Researcher: The target is a DUF4406 domain-containing protein from Gordonia: MAAHRIYISGPMTGYPSFNFPAFEQAANMLRAIGYDVVSPHEFGEEGEGKSWADYLREDLIAMLDGCTAVATLTGWEESRGAQLEVHVASALEMRVERLEWWAAQPVFGSAV

The starting design is an 83-residue minibinder: DEEIERLKERIEFRLEILNALEDVIAELYEKAKEAKEEGSPRGKKLEAAAQILAALWVSAEAEFQEVEAELAEAERERRRRRN

Here is the predicted structure of the unmutated complex.
Amino acid sequence: MAAHRIYISGPMTGYPSFNFPAFEQAANMLRAIGYDVVSPHEFGEEGEGKSWADYLREDLIAMLDGCTAVATLTGWEESRGAQLEVHVASALEMRVERLEWWAAQPVFGSAV
Amino acid sequence: DEEIERLKERIEFRLEILNALEDVIAELYEKAKEAKEEGSPRGKKLEAAAQILAALWVSAEAEFQEVEAELAEAERERRRRRN
């Protein structure tokens, strides 16, 4: 049973601190369970002059090139970026589930 | 005039989306080529992702043309009112 590399998809713009605490909490939780995690809050590169489009590009590439699944955060349905991420991931038949669903899964034989 | 300015803002935003998708599509095709040269199965996934995004680009471009048509009509109406 191969471990997933999970991309965290959720709203950032318009939230206090770009919703960093929610992304950080989700990443910590999934990693503690045993998943590999890619989360845009950790990309950390401010890069002078980066536009919203540049960040969207980096996020999409990270998800599509590096990940096998998506965990969604509360509010993703109202985020243009997260909606696009989920749409593309779903069309590629990647597993897309809410954070809570992932947290409940029997990873590494959670029956141990 | 407020309507014209709002339409211009919508056009600018939609252009940003089109440019972002074009860049991602191009990068995905390059990564797919690299993955296929390495014998990696990721190449097919990346190519499929690029194709899905290309379809989204076509839809977004059609919507952009609709907004451009709205702006052109609004500008023609403005000229008529000023005459």

Modeller: All structures and binding changes here are computed, not measured.

Researcher: In the binder's first helix, Lys31 touches the target's Ile61 and forms a salt bridge with its Asp65. Is the lysine 31 to alanine variant predicted to bind more strongly?

Modeller: No, it is predicted to bind more weakly, and no reliable pose emerges. Alanine has neither the charge nor the reach to pair with Asp65, which probably explains the loss.

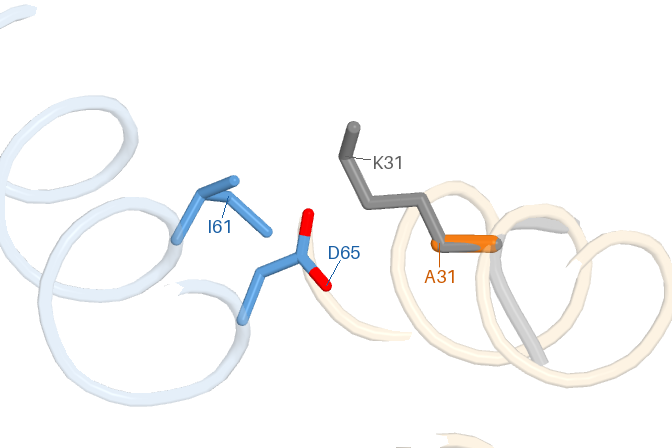
Lysine 31 to alanine, overlaid on the earlier pose, with the old side chain gray, the new one orange and target residues Ile61 and Asp65 blue. Only one of the repeated predictions is pictured each time, with dashes for its possible hydrogen bonds; the description keeps to bonds found in a majority of the models.

Researcher: Take glutamate 16 to lysine, glutamate 27 to lysine, leucine 28 to isoleucine and lysine 31 to alanine. The originals contact the target's Ala53, Arg57, Ile61, Leu64 and Asp65. Does this variant hold on as well?

Modeller: No, its predicted hold is far weaker, and its placement is uncertain. Removing the salt-bridge partners of Arg57 and Asp65 may contribute, but the four effects can't be separated.

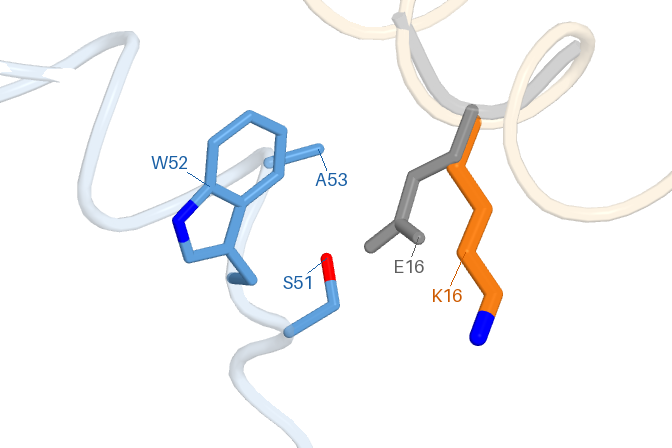
Glutamate 16 to lysine, overlaid on the earlier pose, near target Ser51, Trp52 and Ala53.

Researcher: Would valine 24 to isoleucine, lysine 31 to glutamate, arginine 42 to tyrosine and leucine 53 to valine compromise the hold? Val24 meets target Arg57 and Leu60, both basic residues pair with target Asp65, and Leu53 grazes target Leu64 and Val88.

Modeller: Yes, severely, according to the prediction, which gives no dependable pose. Asp65 loses its positive partners and could face a repelling glutamate instead.

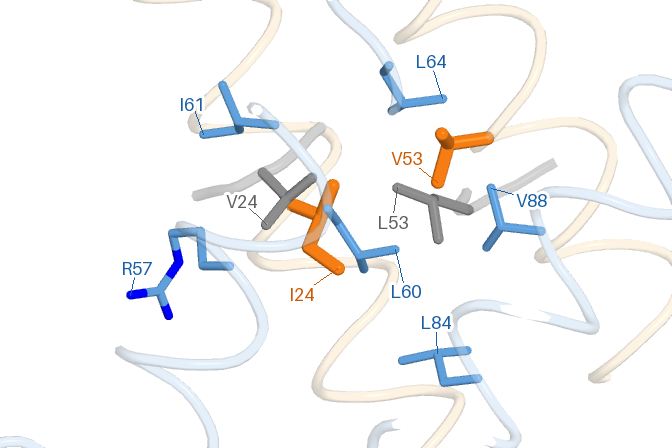
Valine 24 to isoleucine and leucine 53 to valine, with target Arg57, Leu60, Leu64 and Val88.

Researcher: The binder's Glu27 pairs with target Arg57 and leans on target Ile61. Is binding better or worse after glutamate 27 to aspartate?

Modeller: Worse, in the prediction. Asp27 still touches Ile61 but loses the salt bridge, presumably because it is one carbon shorter. The binder's Asp23 settles against Arg57, apparently without compensating.

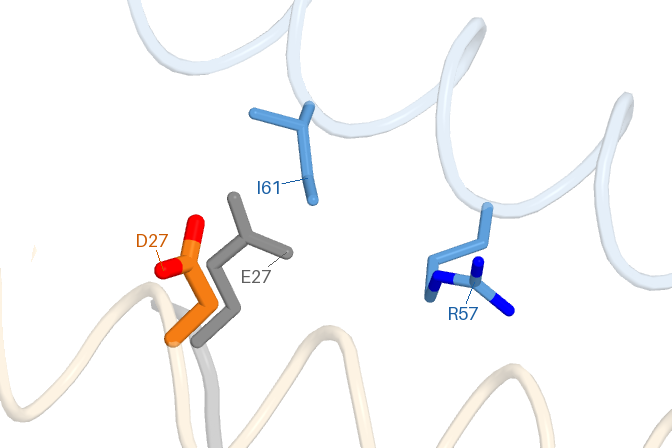
Glutamate 27 to aspartate, beside target Arg57 and Ile61.

Researcher: I only have budget for variants that improve binding. Does aspartate 23 to glutamate qualify? Asp23 just brushes the target's Arg57.

Modeller: It doesn't; predicted binding is flat. Glu23 does form a salt bridge with Arg57, but that may add little when the binder's Glu27 already supplies one.

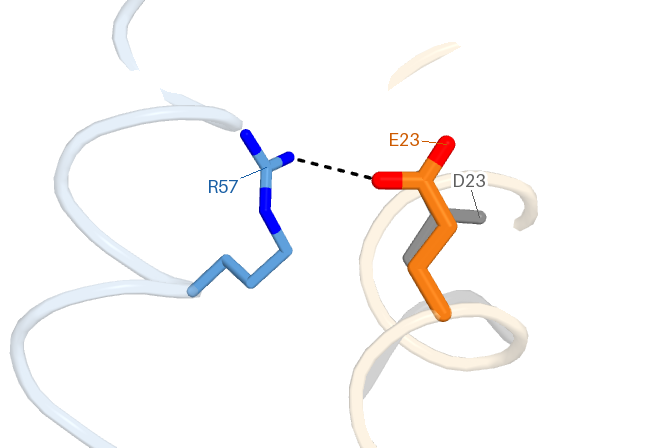
Aspartate 23 to glutamate, beside target Arg57.

Researcher: Which way does affinity shift with glutamate 16 to lysine, lysine 31 to glutamate, arginine 42 to proline and isoleucine 52 to tyrosine? The originals contact target Ala53, Ile61, Asp65, Ala91 and Leu92.

Modeller: Sharply downward is the prediction, with no trustworthy pose. Lost charge pairing at Asp65 is a plausible cause, and proline may also disturb the second helix.

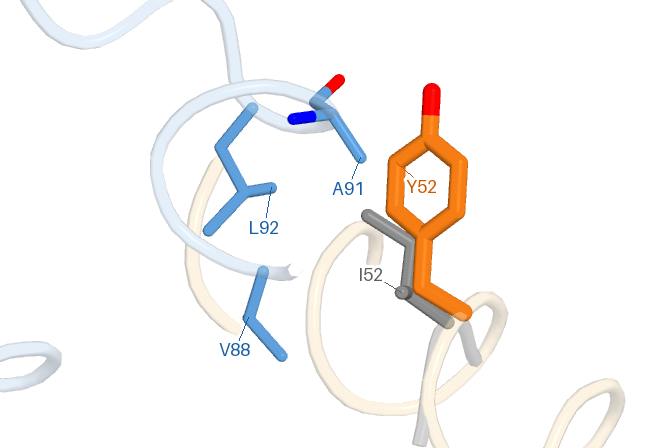
Isoleucine 52 to tyrosine, overlaid on the earlier pose, near target Val88, Ala91 and Leu92.

Researcher: Consider glutamate 16 to leucine, leucine 46 to phenylalanine, alanine 48 to asparagine and alanine 49 to leucine. In order, the originals touch target Ala53, Asp65, Leu92 (faintly) and Leu64. Is stronger binding predicted?

Modeller: No, much weaker binding, and the binder's position is unresolved. Larger side chains on the second helix may crowd the target, though no single substitution can be blamed.

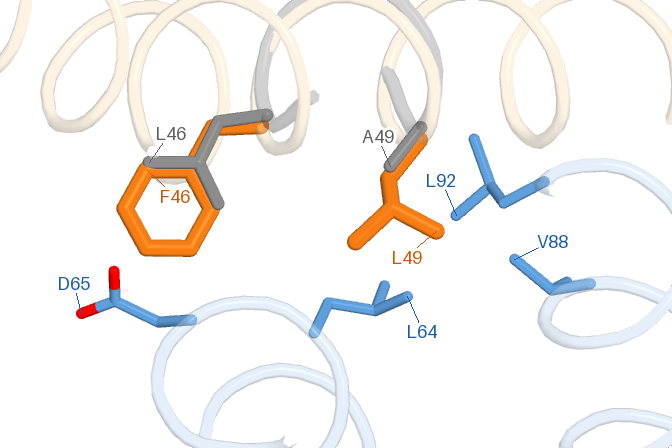
Alanine 49 to leucine and leucine 46 to phenylalanine, overlaid on the earlier pose, near target Leu64, Asp65, Val88 and Leu92.

Researcher: Lysine 31 to arginine replaces a contact with target Ile61 and Asp65. Does this variant hold on as well as the starting design?

Modeller: Yes, and it is predicted to hold even better. Arg31 keeps the Asp65 salt bridge, although both it and the binder's Leu28 lose contact with Ile61. Arginine's broad guanidinium group may engage the carboxylate more favorably. This becomes the running best.

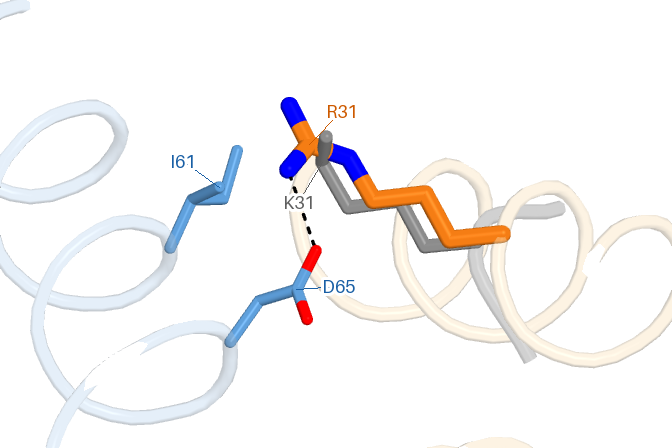
Lysine 31 to arginine, beside target Ile61 and Asp65.

Researcher: The binder's Glu12 has no lasting contact with the target. Would glutamate 12 to glutamine compromise the hold?

Modeller: Unlikely; the modelled hold stays about the same. Gln12 makes no steady contact either, so this charge probably matters little. The substitution isn't kept.

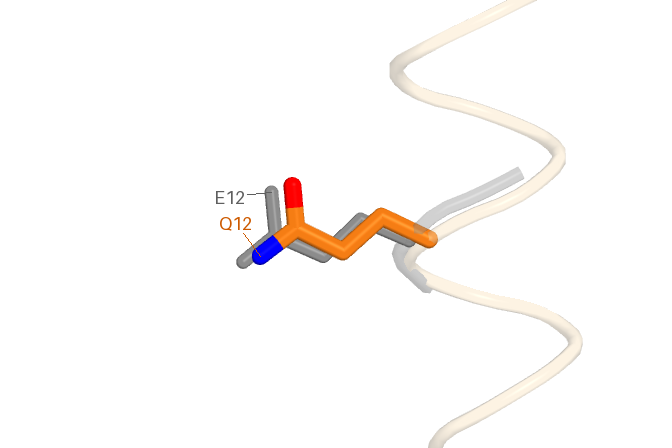
Glutamate 12 to glutamine, with no target residue close enough to draw.

Researcher: Is binding better or worse after phenylalanine 13 to tyrosine, alanine 20 to serine, leucine 28 to alanine and leucine 46 to phenylalanine? Phe13 rests on target Trp52 and Arg80, and the others on target Ala53, Leu64 and Asp65, respectively.

Modeller: Far worse, as computed, and without a reliable pose. Shrinking residue 28 may remove hydrophobic packing while enlarging residue 46 crowds Asp65, but neither is tested alone.

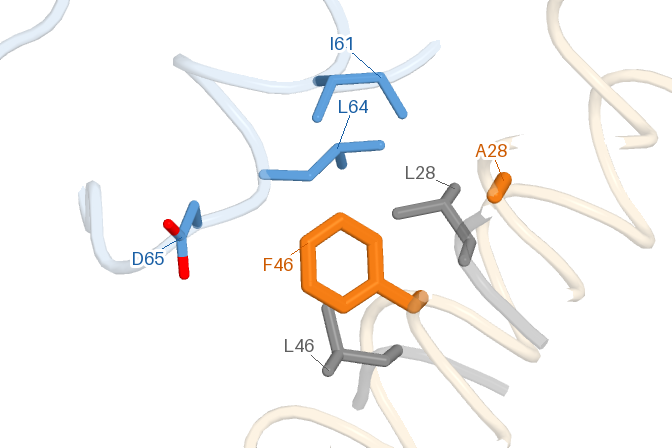
Leucine 46 to phenylalanine and leucine 28 to alanine, with target Ile61, Leu64 and Asp65.

Researcher: Does a variant with alanine 20 to glutamate, aspartate 23 to isoleucine, valine 24 to leucine and lysine 45 to histidine merit my budget? The first three lie along target Ala53, Arg57 and Leu60, while Lys45 hydrogen-bonds to the backbone of target Cys67.

Modeller: It doesn't; predicted binding falls steeply. The first helix may fit less well, but the pose is too uncertain for contacts to explain the result.

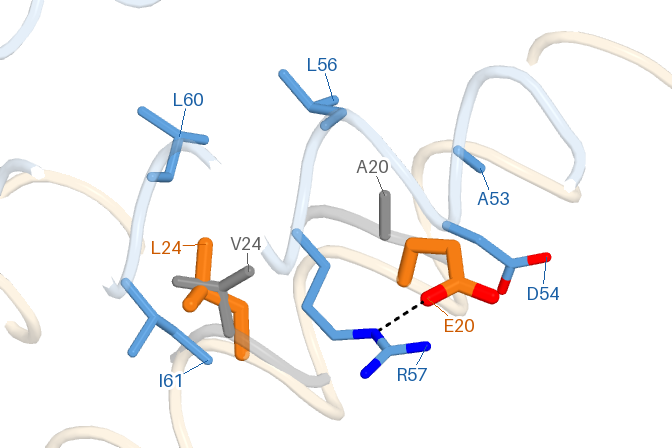
Valine 24 to leucine and alanine 20 to glutamate, with target Ala53, Arg57, Leu60 and Ile61.

Researcher: The binder's Arg31 pairs with target Asp65. Predict how arginine 31 to glutamate shifts affinity.

Modeller: Downward; a large drop is expected, and no clear pose remains. Like charges probably repel. That fits the predicted preference here for arginine over lysine, and for lysine over uncharged alanine.

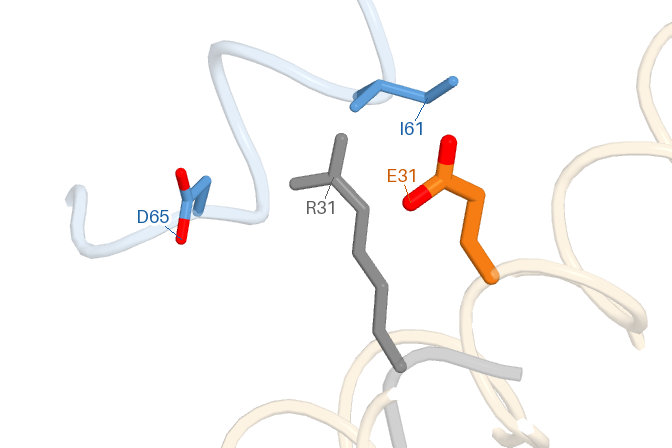
Arginine 31 to glutamate, beside target Ile61 and Asp65.

Researcher: The binder's Ala20 sits against target Ala53. Is the alanine 20 to glutamine variant predicted to bind more strongly?

Modeller: No, the prediction is weaker binding. Gln20 keeps that contact and adds a hydrogen bond to target Arg57, so the contacts don't explain the loss. Perhaps partly burying a long polar side chain costs more than the bond returns.

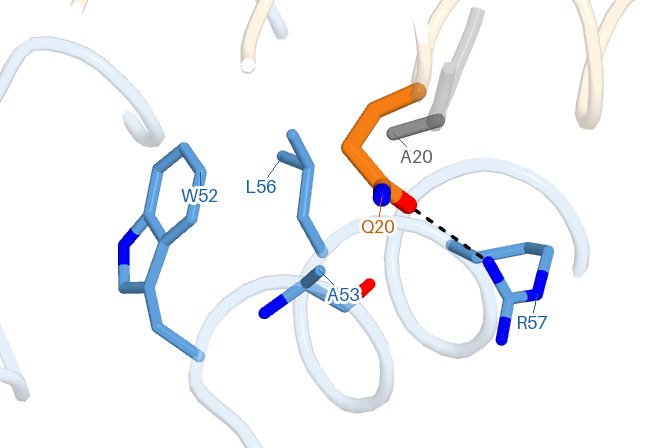
Alanine 20 to glutamine, with target Trp52, Ala53, Leu56 and Arg57.

Researcher: In the running best, Glu16 only skims target Trp52 and Ala53. Does the glutamate 16 to glutamine variant hold on as well?

Modeller: Yes, about equally well in the prediction. Gln16 settles onto Trp52 while the binder's Ala20 loses contact with Ala53, possibly an even trade. The running best stays unchanged.

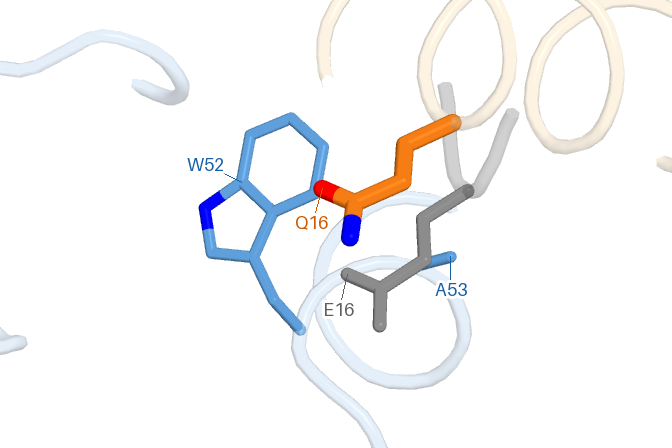
Glutamate 16 to glutamine, beside target Trp52 and Ala53.

Researcher: On the binder's second helix, Leu53 rests against target Val88. Would leucine 53 to glutamine compromise the hold?

Modeller: Yes, the predicted loss is large. Gln53 touches target Leu64 instead. The binder's Lys45 also loses its hydrogen bond to target Cys67, and its Ala49 leaves target Leu92. A polar amide probably suits this hydrophobic patch poorly and unsettles neighboring contacts.

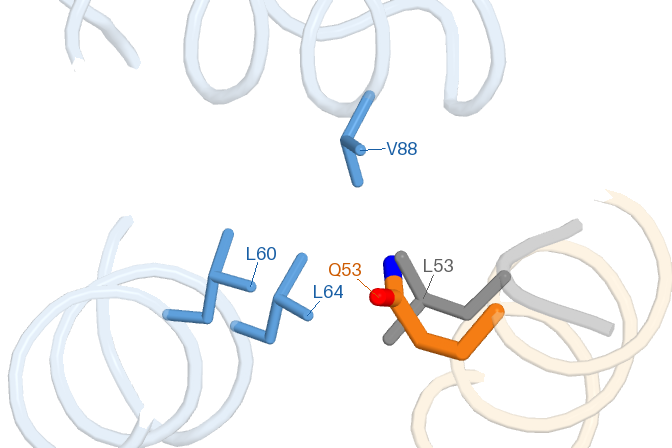
Leucine 53 to glutamine, with target Leu60, Leu64 and Val88.

Researcher: Would binding be better or worse after alanine 20 to valine, where the alanine touches target Ala53?

Modeller: Better, by the prediction. Val20 reaches the target's Ala53, Leu56 and Arg57, and the binder's own Leu56 gains contact with target Val88. A compact nonpolar branch seems to fill space that alanine leaves open, without glutamine's length or polarity. Val20 joins Arg31 in the running best.

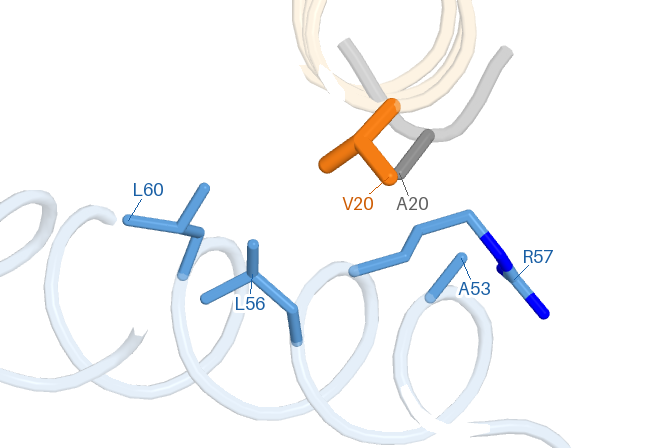
Alanine 20 to valine, with target Ala53, Leu56, Arg57 and Leu60.

Researcher: The binder's Ile52 lies against target Leu92. Does isoleucine 52 to leucine qualify as an improvement worth paying for?

Modeller: It doesn't; computed binding is level, so it isn't adopted here. Leu52 keeps that contact, and the binder's Ile17 picks up target Leu84. These equally sized hydrophobic side chains appear interchangeable at this spot.

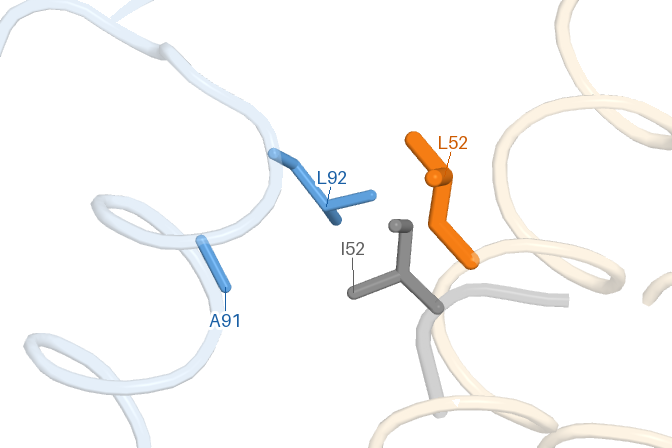
Isoleucine 52 to leucine, beside target Ala91 and Leu92.

Researcher: The binder's Arg14 makes no consistent target contact. Which way does arginine 14 to tyrosine move affinity?

Modeller: Neither way; predicted affinity is essentially unchanged. Tyr14 doesn't engage the target either, which probably explains why. The running best keeps Arg14.

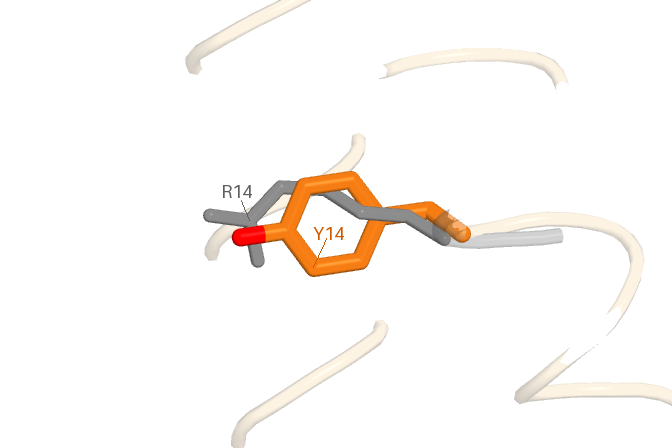
Arginine 14 to tyrosine, with no target residue near enough to show.

Researcher: Combine arginine 10 to aspartate, phenylalanine 13 to tyrosine, glutamate 16 to leucine and isoleucine 52 to leucine. Arg10 has no stable contact, Phe13 touches target Trp52 and Arg80, Glu16 meets that same tryptophan, and Ile52 touches target Leu92. Is this variant predicted to bind more strongly?

Modeller: Yes, stronger binding is predicted, and all four are carried forward. Asp10 stays unengaged, Tyr13 and Leu52 keep their predecessors' partners, and Leu16 covers target Trp52 and Ala53. The binder's Ile17 and Leu56 gain target Leu84 and Ala91, respectively, while its Ala49 and Leu53 lose target Leu92 and Leu64. Leucine may suit the tryptophan ring better than glutamate does, but the credit can't be assigned: only isoleucine 52 to leucine appears alone, and it is neutral.

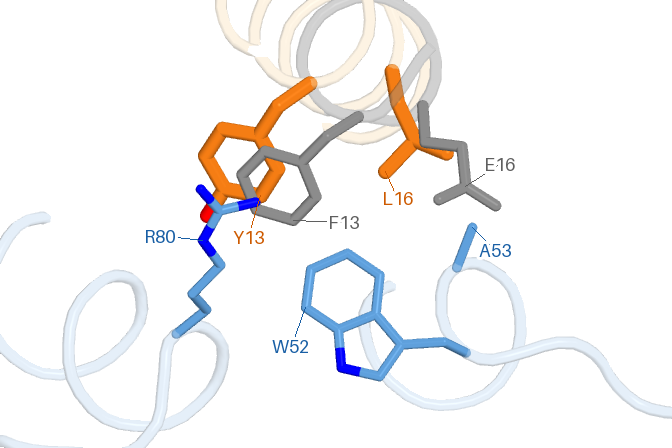
Phenylalanine 13 to tyrosine and glutamate 16 to leucine, with target Trp52, Ala53 and Arg80.

Researcher: Which design is best overall?

Modeller: That variant, predicted to bind far better than the start. It carries Asp10, Tyr13, Leu16, Val20, Arg31 and Leu52: DEEIERLKEDIEYRLLILNVLEDVIAELYERAKEAKEEGSPRGKKLEAAAQLLAALWVSAEAEFQEVEAELAEAERERRRRRN

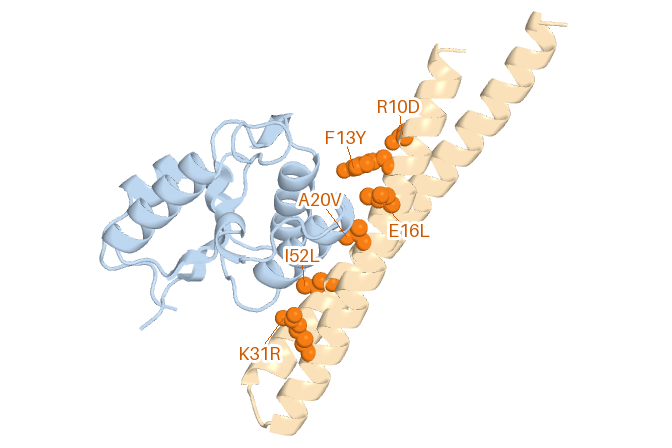
The whole final complex, with the target pale blue, the binder pale orange and side chains that differ from the start as orange spheres.

Researcher: What does this target want from a binder?

Modeller: The predictions favor a hydrophobic face across two helices, bordered by matching charges. On the binder's first helix, that means an aromatic residue at 13 and nonpolar ones at 16 and 17 around target Trp52. Compact valines at 20 and 24, with Leu28, follow the target helix from Ala53 to Leu64. On the second helix, leucine or isoleucine at 52 and leucines at 53 and 56 cover target His87, Val88, Ala91 and Leu92.

For charge, they favor arginine at binder position 31, which shares target Asp65 with the binder's Arg42, and acidic residues near target Arg57. Glutamate is preferred to aspartate at binder position 27, although Asp23 supplies that salt bridge in the final design.

They disfavor removing or reversing the charge at binder position 31, and placing glutamine at 20 or 53. Extra bulk at 46 and 49 is also suspect, though only from combined substitutions. Single changes at 12 and 14, which lack steady target contacts, make little predicted difference.